# Fitting a nanobody to the strands of a DUF1934 protein

A surface that mixes oily and polar groups poses a chemical problem: a binder must cover the hydrocarbon without leaving buried charges or hydrogen-bonding groups unpaired. The target here, a DUF1934 domain-containing protein from Staphylococcaceae, presented such a site, built from β-strands and adjoining loops. All structures and binding outcomes below were computed by a predictive model, and none was measured.

Target sequence: MDKKETMYRINQVVDMNGERKRYEQTVTAEVLERKDRYLRYTEQLDDYEIDVVMRVGDDFIKIQRRGIINMNFHFQQGETTDTFYESPAGKHHFRINTIVLDIGEVAIEIRYELYDHNGKLGDYHYKIRKVG

Starting nanobody (VHH) sequence: QVQLQESGGGLVQAGGSLRLSCAASGSKIDIYFVGWYRQAPGKQRELVAHSFSDDEPAYADSVKGRFTISRDNAKNTVYLQMNSLKPEDTAVYYCNAQSPDFTRSEGAYWGQGTQVTVSS

Predicted complex (target, then binder):
């Protein structure tokens, strides 16, 4: 088992409803290398902990995010995939269209579109890279 | 930044009704989900209702059929109509705003809360 803790910087750009915003955070992840690379980390939002597991394959990324709200992101090169927001009150369905999926040793870059049943919500740019 | 202001709480007898309001201001990126949570003394904050971007709101089982969430996009305001109130609905009710992308560092936004007290 090849586990280690590594610091990553996450940058996001969200372009939605004619507005653009940028976000940045730093996380310390437990990294497990097997057939796929797994990153596990916890985000702290006020009184809540959110557990995140990112599975990095050759041409896909799956992100399971568990807190008050559970989400399962699936990014597949050049494909539209399903994701679900789950809460005790019910389930809400989104679709993700992955435009760019660039998986590297030290950095990962994802550009995608997010859709609900009414149509496109926005354009998203997500980057995660090793610090140092 | 997102600013949330709750109003409409108060004291009401069991079986009665109240309507809570949450006025939201800020970036539309950050206020995609707007909903209501509540916290009773000695308990954890729990979800009551969410207003999604469309016509399919979601409710906690304990309030289904009694509470209705609605949204006035022109006023950027979310309402919670609470009917058939019970003593166990007594709590501080909080408005909450969230983005549909929860992988970024900026998280949910909360109002300061409004007290609802249901007497028997």
């Amino acid at each position: 088992m090849d586990k280690k803790e590594t610091m990553y910087r996450i940058n996001q750009v969200v372009d939605m409803n004619g507005e653009r915003k940028r976000y940045e955070q730093t996380v310390t992840a437990e990294v497990l290398e097997r057939k796929d690379r797994y990153l596990r980390y916890t985000e702290q939002l006020d009184d809540y902990e959110i557990d995140v597991v990112m599975r990095v394959g050759d041409d896909f990324i799956k992100i399971q995010r568990r807190g008050i709200i559970n989400m399962n992101f699936h990014f597949q090169q050049g494909e539209t995939t399903d994701t679900f927001y789950e809460s005790p009150a019910g389930k809400h369905h989104f679709r993700i269209n992955t435009i760019v999926l660039d998986i590297g040793e030290v950095a990962i870059e994802i550009r995608y579109e997010l859709y609900d049943h009414n149509g496109k919500l926005g354009d998203y740019h997500y980057k995660i890279r090793k610090v140092g | 930044q997102v600013q949330l202001q709750e109003s409409g709480g108060g004291l009401v007898q069991a079986g009665g009704s109240l309507r809570l309001s949450c006025a939201a201001s800020g970036s539309k990126i950050d206020i995609y989900f707007v909903g209501w949570y509540r916290q009773a003394p000695g308990k954890q904050r729990e979800l009551v209702a969410h207003s999604f971007s469309d016509d399919e709101p979601a409710y906690a089982d304990s309030v289904k059929g009694r509470f209705t969430i609605s949204r006035d996009n022109a006023k950027n305001t979310v309402y919670l109509q609470m009917n058939s109130l019970k003593p166990e609905d007594t709590a501080v009710y909080y408005c909450n705003a969230q983005s549909p992308d929860f992988t970024r560092s900026e998280g949910a936004y909360w109002g300061q809360g409004t007290q609802v007290t249901v007497s028997s």

Residues were numbered sequentially along each chain, without an antibody numbering scheme. Each round changed the current lead, the best design so far, and was judged against it.

## Round 1: p.Ser105Tyr

After p.Ser105Tyr, the predicted affinity for the target was lower. The change put a large aromatic side chain in CDR3, the binder's third binding loop. Neither the starting design nor the variant could be placed reliably on the target, so contacts could not explain the loss.

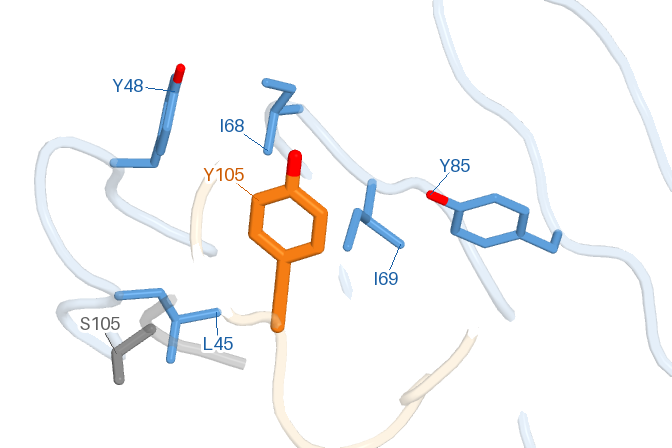
The p.Ser105Tyr change near target Leu45, Tyr48 and Ile68, with the old binder laid onto the new pose (old side chain gray, new side chain orange, target residues blue). Here and below, any dashes link polar atoms that lie close in one sampled model; only those that persist from model to model count as bonds in the text.

## Round 2: p.Phe33Asn

Under p.Phe33Asn, modelled affinity held about steady. A small polar amide replaced an aromatic ring in CDR1. With the binding orientation still uncertain, the result said little about the ring's value, and the starting design was kept.

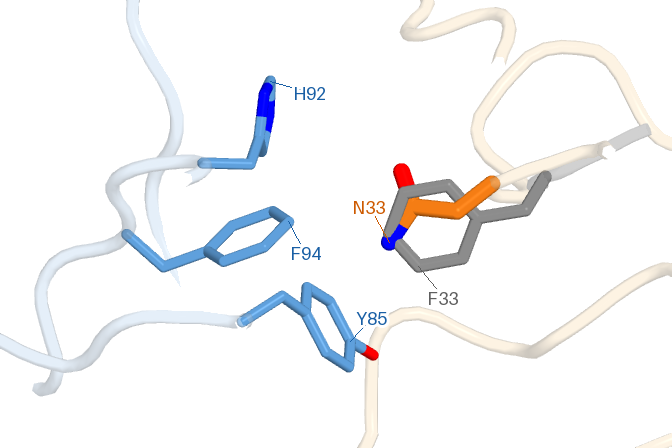
The p.Phe33Asn change beside target Tyr85, His92 and Phe94.

## Round 3: p.Phe102Trp

The change p.Phe102Trp gave a worse predicted binder. This CDR3 position stayed aromatic but grew bulkier. No dependable arrangement of the two proteins emerged, leaving the cause unknown.

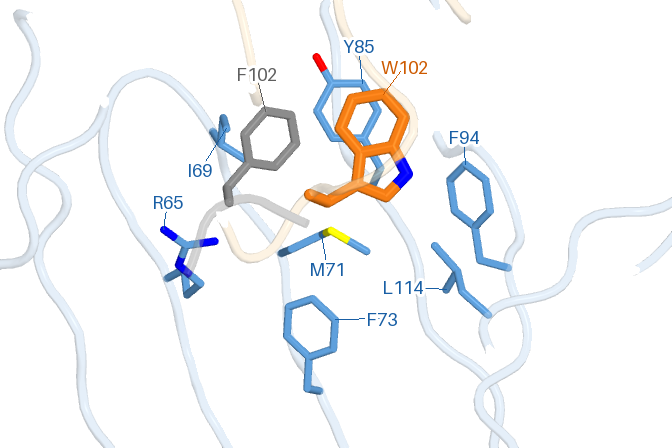
The p.Phe102Trp change among target Arg65, Met71, Phe73 and Tyr85.

## Round 4: p.Arg104Leu/p.Ser105Tyr

After p.Arg104Leu/p.Ser105Tyr, computed affinity was lower. The pair removed a positive charge from CDR3 and added hydrophobic surface, yet the complex remained ill-defined. Tyrosine had already fared poorly alone, and the leucine's own effect was not tested.

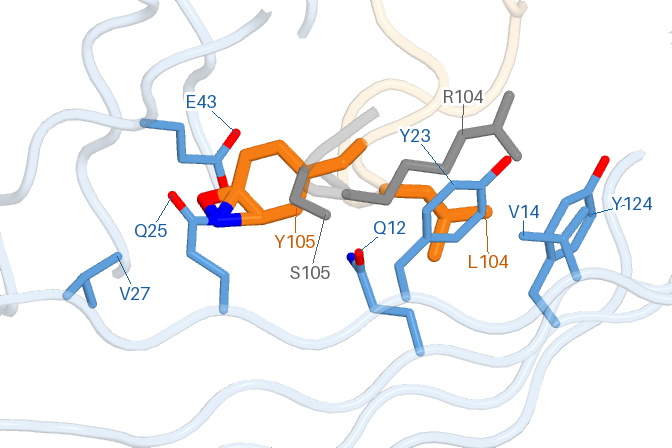
The p.Arg104Leu/p.Ser105Tyr pair with target Gln12, Val14, Tyr23 and Glu43.

## Round 5: p.Asp54Asn

Under p.Asp54Asn, expected affinity was essentially unchanged. Asparagine preserved the size of this CDR2 side chain while removing its negative charge. That alone did not settle the binder on the target, and the starting design remained the current lead.

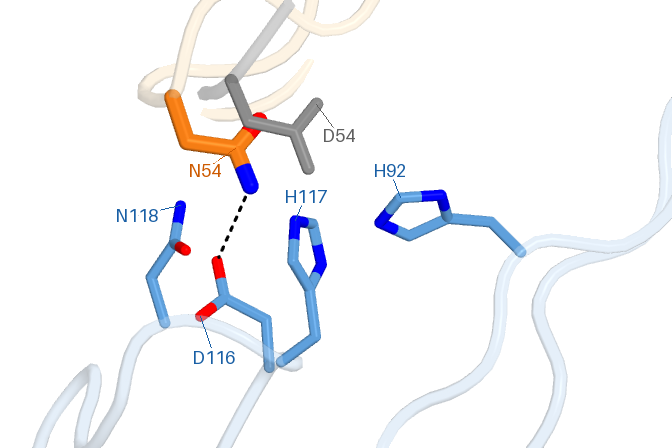
The p.Asp54Asn change near target His92, Asp116, His117 and Asn118.

## Round 6: p.Asp54Ala/p.Asp101Gly

The pair p.Asp54Ala/p.Asp101Gly gave a far better predicted binder, which became the current lead. A well-defined complex now appeared. Binder Ala54 in CDR2 made no consistent contact, while the backbone of binder Gly101 in CDR3 hydrogen-bonded to target Tyr85.

Burying a carboxylate among aromatic rings is costly, and glycine permits backbone shapes that other residues resist. Either effect might have helped CDR3 settle into the site. Neither change was tested alone, however, so the credit belonged to the pair.

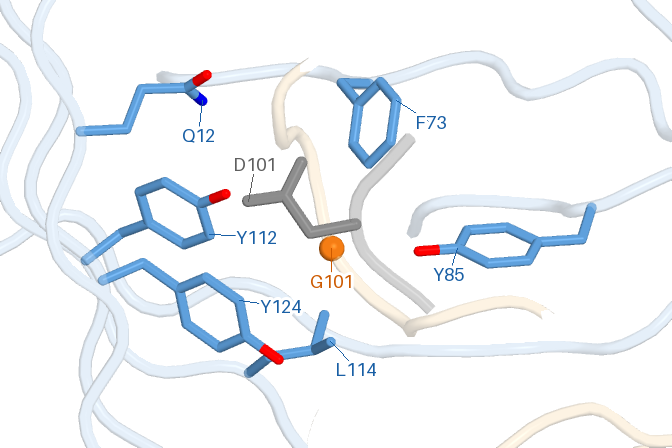
The p.Asp101Gly change among target Phe73, Tyr85, Tyr112 and Tyr124.

## Round 7: p.Ile31Asn

After p.Ile31Asn, predicted affinity was higher, and the change was carried forward. Binder Ile31 in CDR1 had lacked a steady partner, whereas asparagine hydrogen-bonded to target Asn17 and rested against target Leu121.

Nearby, the backbones of binder Gly26 and Lys28 gained hydrogen bonds to target Lys21 and Asn17, respectively. Binder Ser27 lost its bond to target Glu19, and binder Ile29 left target Val14 and Met16. An amide apparently suited this polar edge well enough to repay those losses.

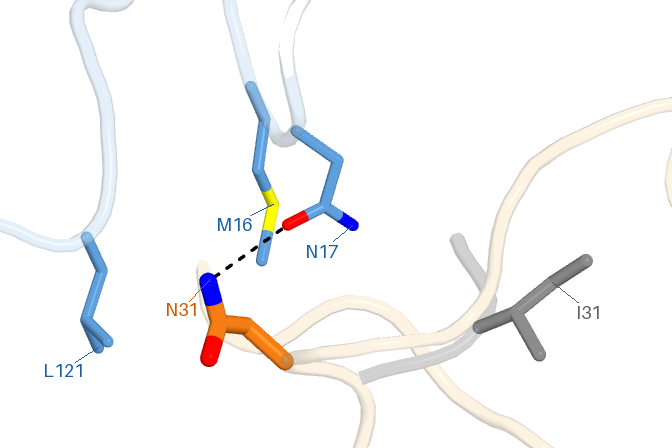
The p.Ile31Asn change with target Met16, Asn17 and Leu121, the old binder superimposed on the new pose.

## Round 8: p.Thr103Leu

Under p.Thr103Leu, modelled affinity went down. Binder Thr103 in CDR3 had lain against target Val14. Leucine instead reached target Ile63, Phe73 and Tyr126, with backbone hydrogen bonds to target Gln12 and Arg65.

Its neighbour, binder Phe102, gave up target Gln12, Val52 and Ile63 and moved to Val14 and Tyr23. Leucine thus seemed to compete for the phenylalanine's pocket, displacing a ring that probably filled it better.

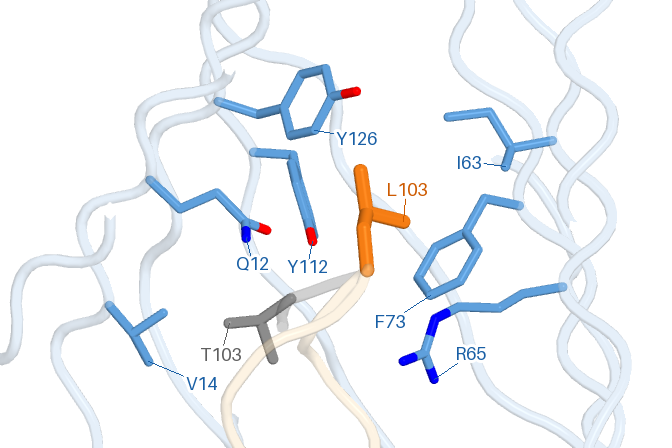
The p.Thr103Leu change among target Val14, Ile63, Phe73 and Tyr126.

## Round 9: p.Ser53Arg

The change p.Ser53Arg produced a better predicted binder and a new current lead. Binder Ser53 in CDR2 had hydrogen-bonded to target Asp116. Arginine formed a salt bridge with that residue, lay against it and target Leu121, and hydrogen-bonded to the backbone of target Gly119 and Lys120. Binder Phe52 also gained contact with target Leu121.

Arginine's reach and positive charge probably suited this loop's carboxylate and backbone carbonyls. The gain came even though binder Asp55 now sat near the like-charged target Asp116.

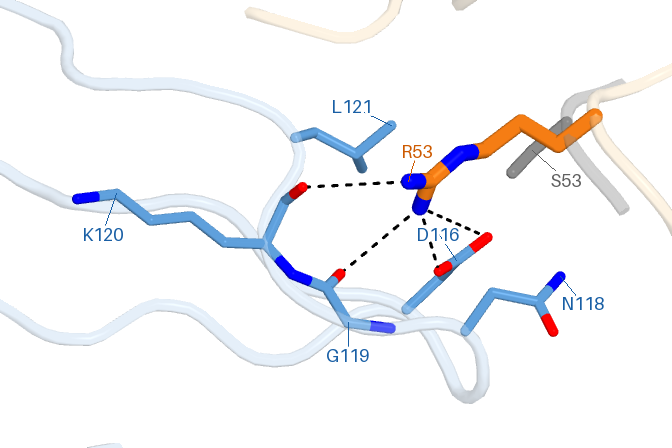
The p.Ser53Arg change beside target Asp116, Gly119, Lys120 and Leu121.

## Round 10: p.Ser99Pro

After p.Ser99Pro, computed affinity was lower. Serine and proline alike only grazed target Met16 and Met71, but contacts shifted further along CDR3. Binder Pro100, Gly101 and Arg104 gained hydrogen bonds, while binder Ser105 lost its backbone and side-chain bonds to target Glu43. Proline restricts the backbone and may have reshaped the loop at Ser105's expense.

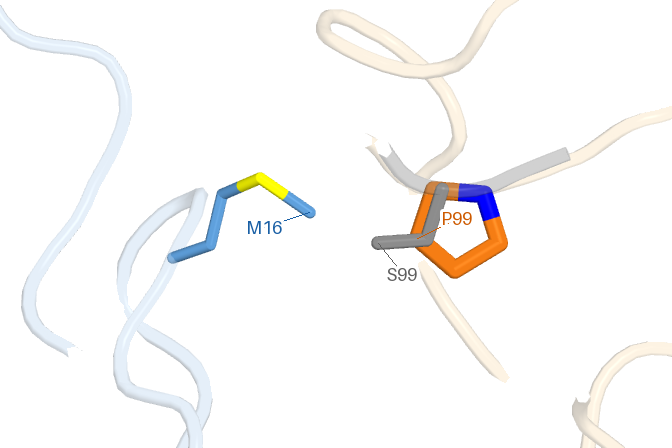
The p.Ser99Pro change next to target Met16.

## Round 11: p.Ala108Tyr

Under p.Ala108Tyr, expected affinity fell. Binder Ala108 in CDR3 had merely brushed target Asp46, whereas tyrosine lay against target Leu45 and Tyr48. Meanwhile, binder Tyr109 lost target Leu45, and binder Ser105 lost hydrogen bonds to target Glu43 and Arg65. The added ring appeared to disrupt more than it contributed.

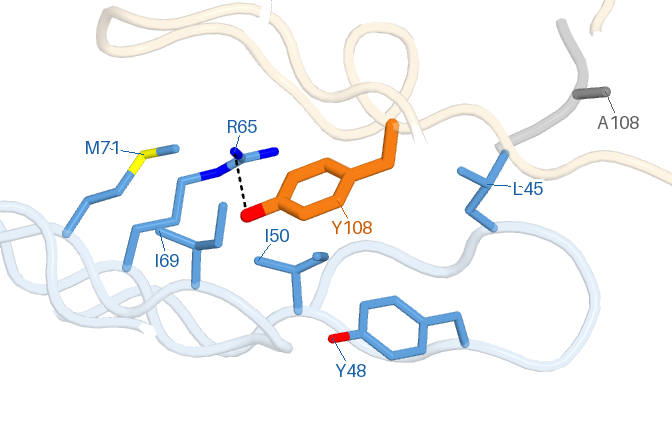
The p.Ala108Tyr change near target Leu45, Tyr48 and Arg65, with the old binder laid onto the new pose.

## Round 12: p.Lys28Thr/p.Phe33Ile

The pair p.Lys28Thr/p.Phe33Ile made a worse predicted binder. In CDR1, Thr28 kept lysine's backbone hydrogen bond to target Asn17 and leaned on that residue, but lost contact with target Glu19. Binder Ile33 retained target Tyr85 and Phe94 without reaching Ile69 and His92 as phenylalanine had. Either smaller side chain could have contributed, and this round did not separate them.

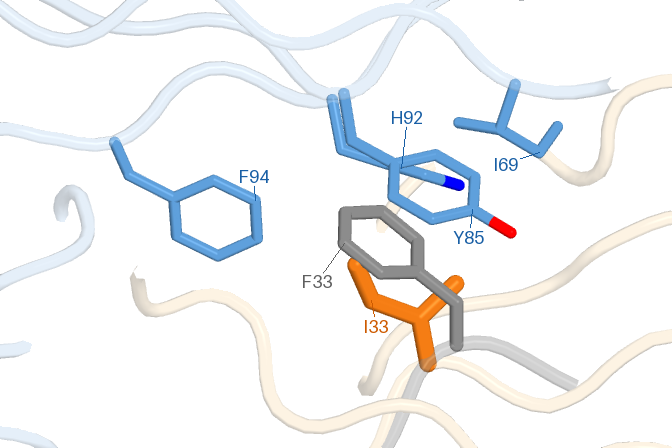
The p.Phe33Ile change with target Ile69, Tyr85, His92 and Phe94.

## Round 13: p.Glu106Gln

After p.Glu106Gln, modelled affinity was lower. Binder Glu106 in CDR3 had rested on target Tyr23, but neutral glutamine found no lasting partner. Although binder Gly101 gained a backbone bond to target Tyr85, binder Ser105 lost hydrogen bonds to target Glu43 and Arg65 and contact with Leu45. The glutamate may have helped hold its neighbour in position.

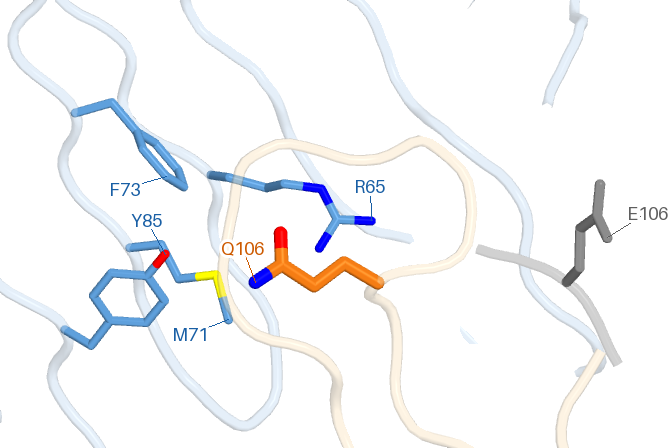
The p.Glu106Gln change with target Arg65, Met71, Phe73 and Tyr85, the old binder overlaid on the new pose.

## Round 14: p.Phe33Ile

Under p.Phe33Ile alone, predicted affinity went down. Isoleucine again kept target Tyr85 and Phe94 while losing Ile69 and His92, and binder framework residue Leu47 parted from target Pro88 and Ala89.

This change was therefore harmful even without p.Lys28Thr, plausibly because a branched side chain could not span the patch as a flat ring did. The tolerance of asparagine in round 2 had come before there was a defined interface to disturb.

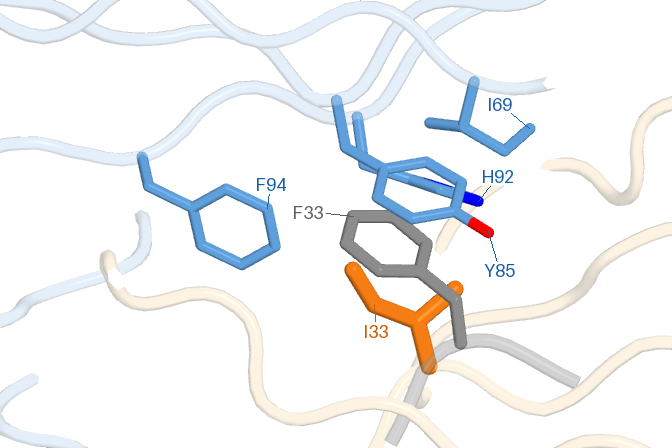
The single p.Phe33Ile change beside target Ile69, Tyr85, His92 and Phe94.

## Round 15: p.Ser99Pro/p.Glu106Gln

Combining p.Ser99Pro/p.Glu106Gln gave a worse binder in the prediction, as each change had separately. Binder Pro99 only skimmed target Met16. Binder residue 106 left target Tyr23, hydrogen-bonding to target Arg65 and touching Met71 instead. Binder Ser105 lost its hold on target Glu43 and Leu45, a recurring disturbance that the new contacts apparently could not offset.

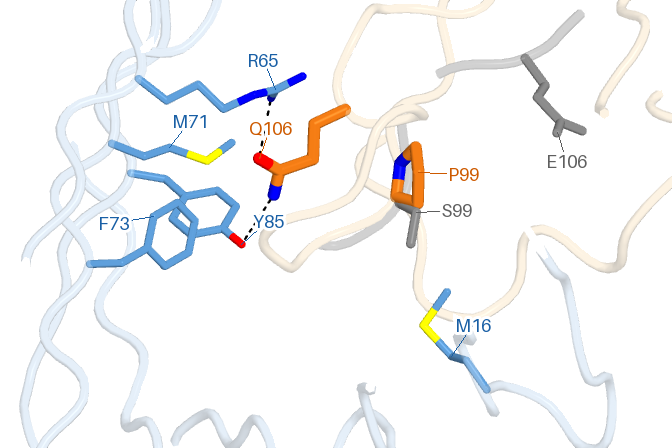
The p.Ser99Pro/p.Glu106Gln pair near target Met16, Arg65 and Met71, with the old binder laid onto the new pose.

## Round 16: p.Thr103Leu

After p.Thr103Leu, now in a lead carrying Arg53, computed affinity was again lower. Threonine had contacted target Val14 and Tyr124, whereas leucine entered the cluster of target Ile63, Phe73, Phe75, Tyr112 and Tyr126. Binder Phe102 once more lost target Gln12 and Val52, and binder Pro100 lost target Met16. The repetition supported the inference that a well-buried side chain could still harm the design by displacing its neighbours.

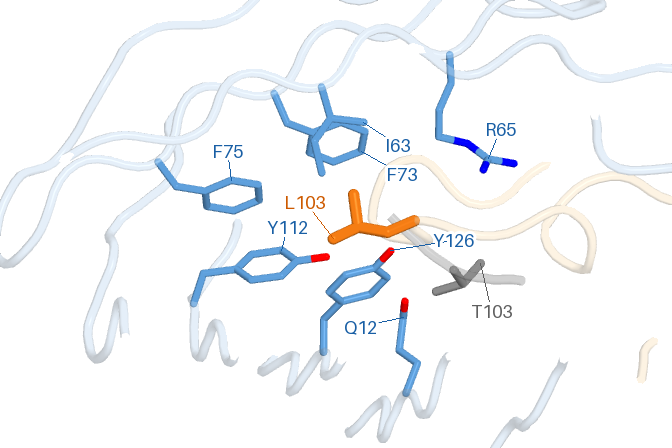
The p.Thr103Leu change among target Ile63, Phe73, Phe75, Tyr112 and Tyr126.

## Round 17: p.Phe52Ser

Under p.Phe52Ser, expected affinity declined. Binder Phe52 in CDR2 had covered target Phe94 and Leu121, and serine exchanged that packing for a hydrogen bond to target His92. Binder Arg53 also lost its packing against target Asp116. Neither new hydrogen bonds nor the separation of binder Asp55 from target Asp116 seemed to compensate for the missing ring.

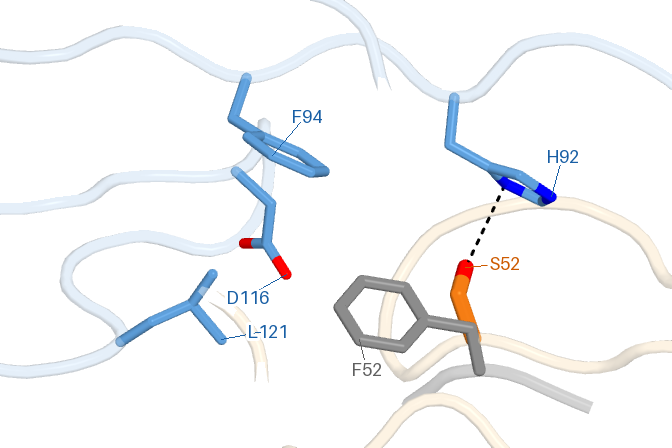
The p.Phe52Ser change with target His92, Phe94, Asp116 and Leu121.

## Round 18: p.Phe33Tyr

The change p.Phe33Tyr yielded a worse predicted binder. Tyrosine kept target Ile69 and His92 and hydrogen-bonded to the histidine, but lost target Tyr85 and Phe94. Binder Arg53 also lost its bond to the backbone of target Gly119. Accommodating the hydroxyl probably shifted the ring, so that tyrosine, like isoleucine, covered only part of the patch.

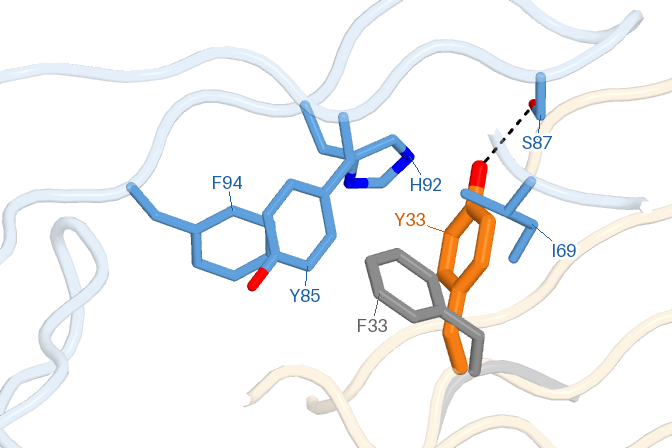
The p.Phe33Tyr change among target Ile69, Tyr85, His92 and Phe94.

## What the target asked of a binder

The best design overall came from round 9 and carried p.Ile31Asn/p.Ser53Arg/p.Asp54Ala/p.Asp101Gly. It was predicted to bind far better than the starting nanobody, through a confidently modelled interface.

Final sequence: QVQLQESGGGLVQAGGSLRLSCAASGSKIDNYFVGWYRQAPGKQRELVAHSFRADEPAYADSVKGRFTISRDNAKNTVYLQMNSLKPEDTAVYYCNAQSPGFTRSEGAYWGQGTQVTVSS

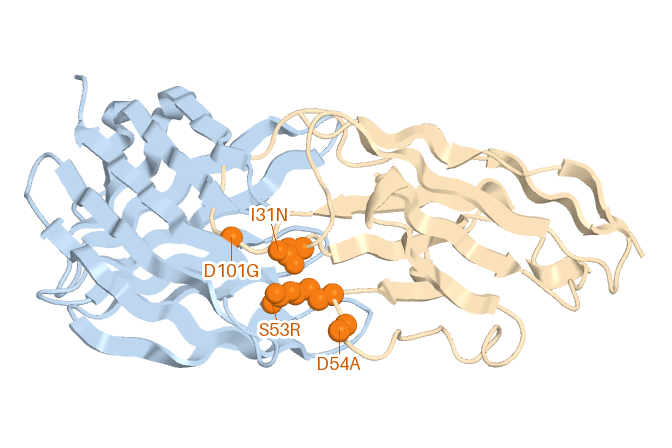
The whole final complex, with the target pale blue, the binder pale orange and the side chains that differ from the start as orange spheres.

Across the strands, the predictions favored a closely fitted CDR3. Binder Phe102 occupied the pocket lined by target Val52, Ile63, Phe73 and Tyr126, while binder Pro100 covered target Met16, Phe94 and Leu114. Threonine was preferred to leucine at binder position 103, and binder Ser105 bridged target Glu43 and Arg65. Replacing the aspartates at binder positions 54 and 101 with small neutral residues was strongly favored as a pair.

Around this core, the predictions favored phenylalanine at binder positions 33 and 52, against the patch surrounding target Phe94. At the polar margins, they favored an amide at binder position 31 facing target Asn17 and arginine at position 53 facing target Asp116. Binder Tyr37, Leu47, Tyr109 and Trp110 added packing, although these were never varied.

The changes to avoid were those that removed the ring at binder position 33 or 52, added a hydroxyl at 33, enlarged 103 or 108, stiffened 99 or neutralized 106. Many made attractive new contacts while sacrificing existing ones, repeatedly those of binder Phe102 or Ser105. Once the interface had formed, the predictions favored adding matched polar partners at its edges while preserving the fit of its aromatic core.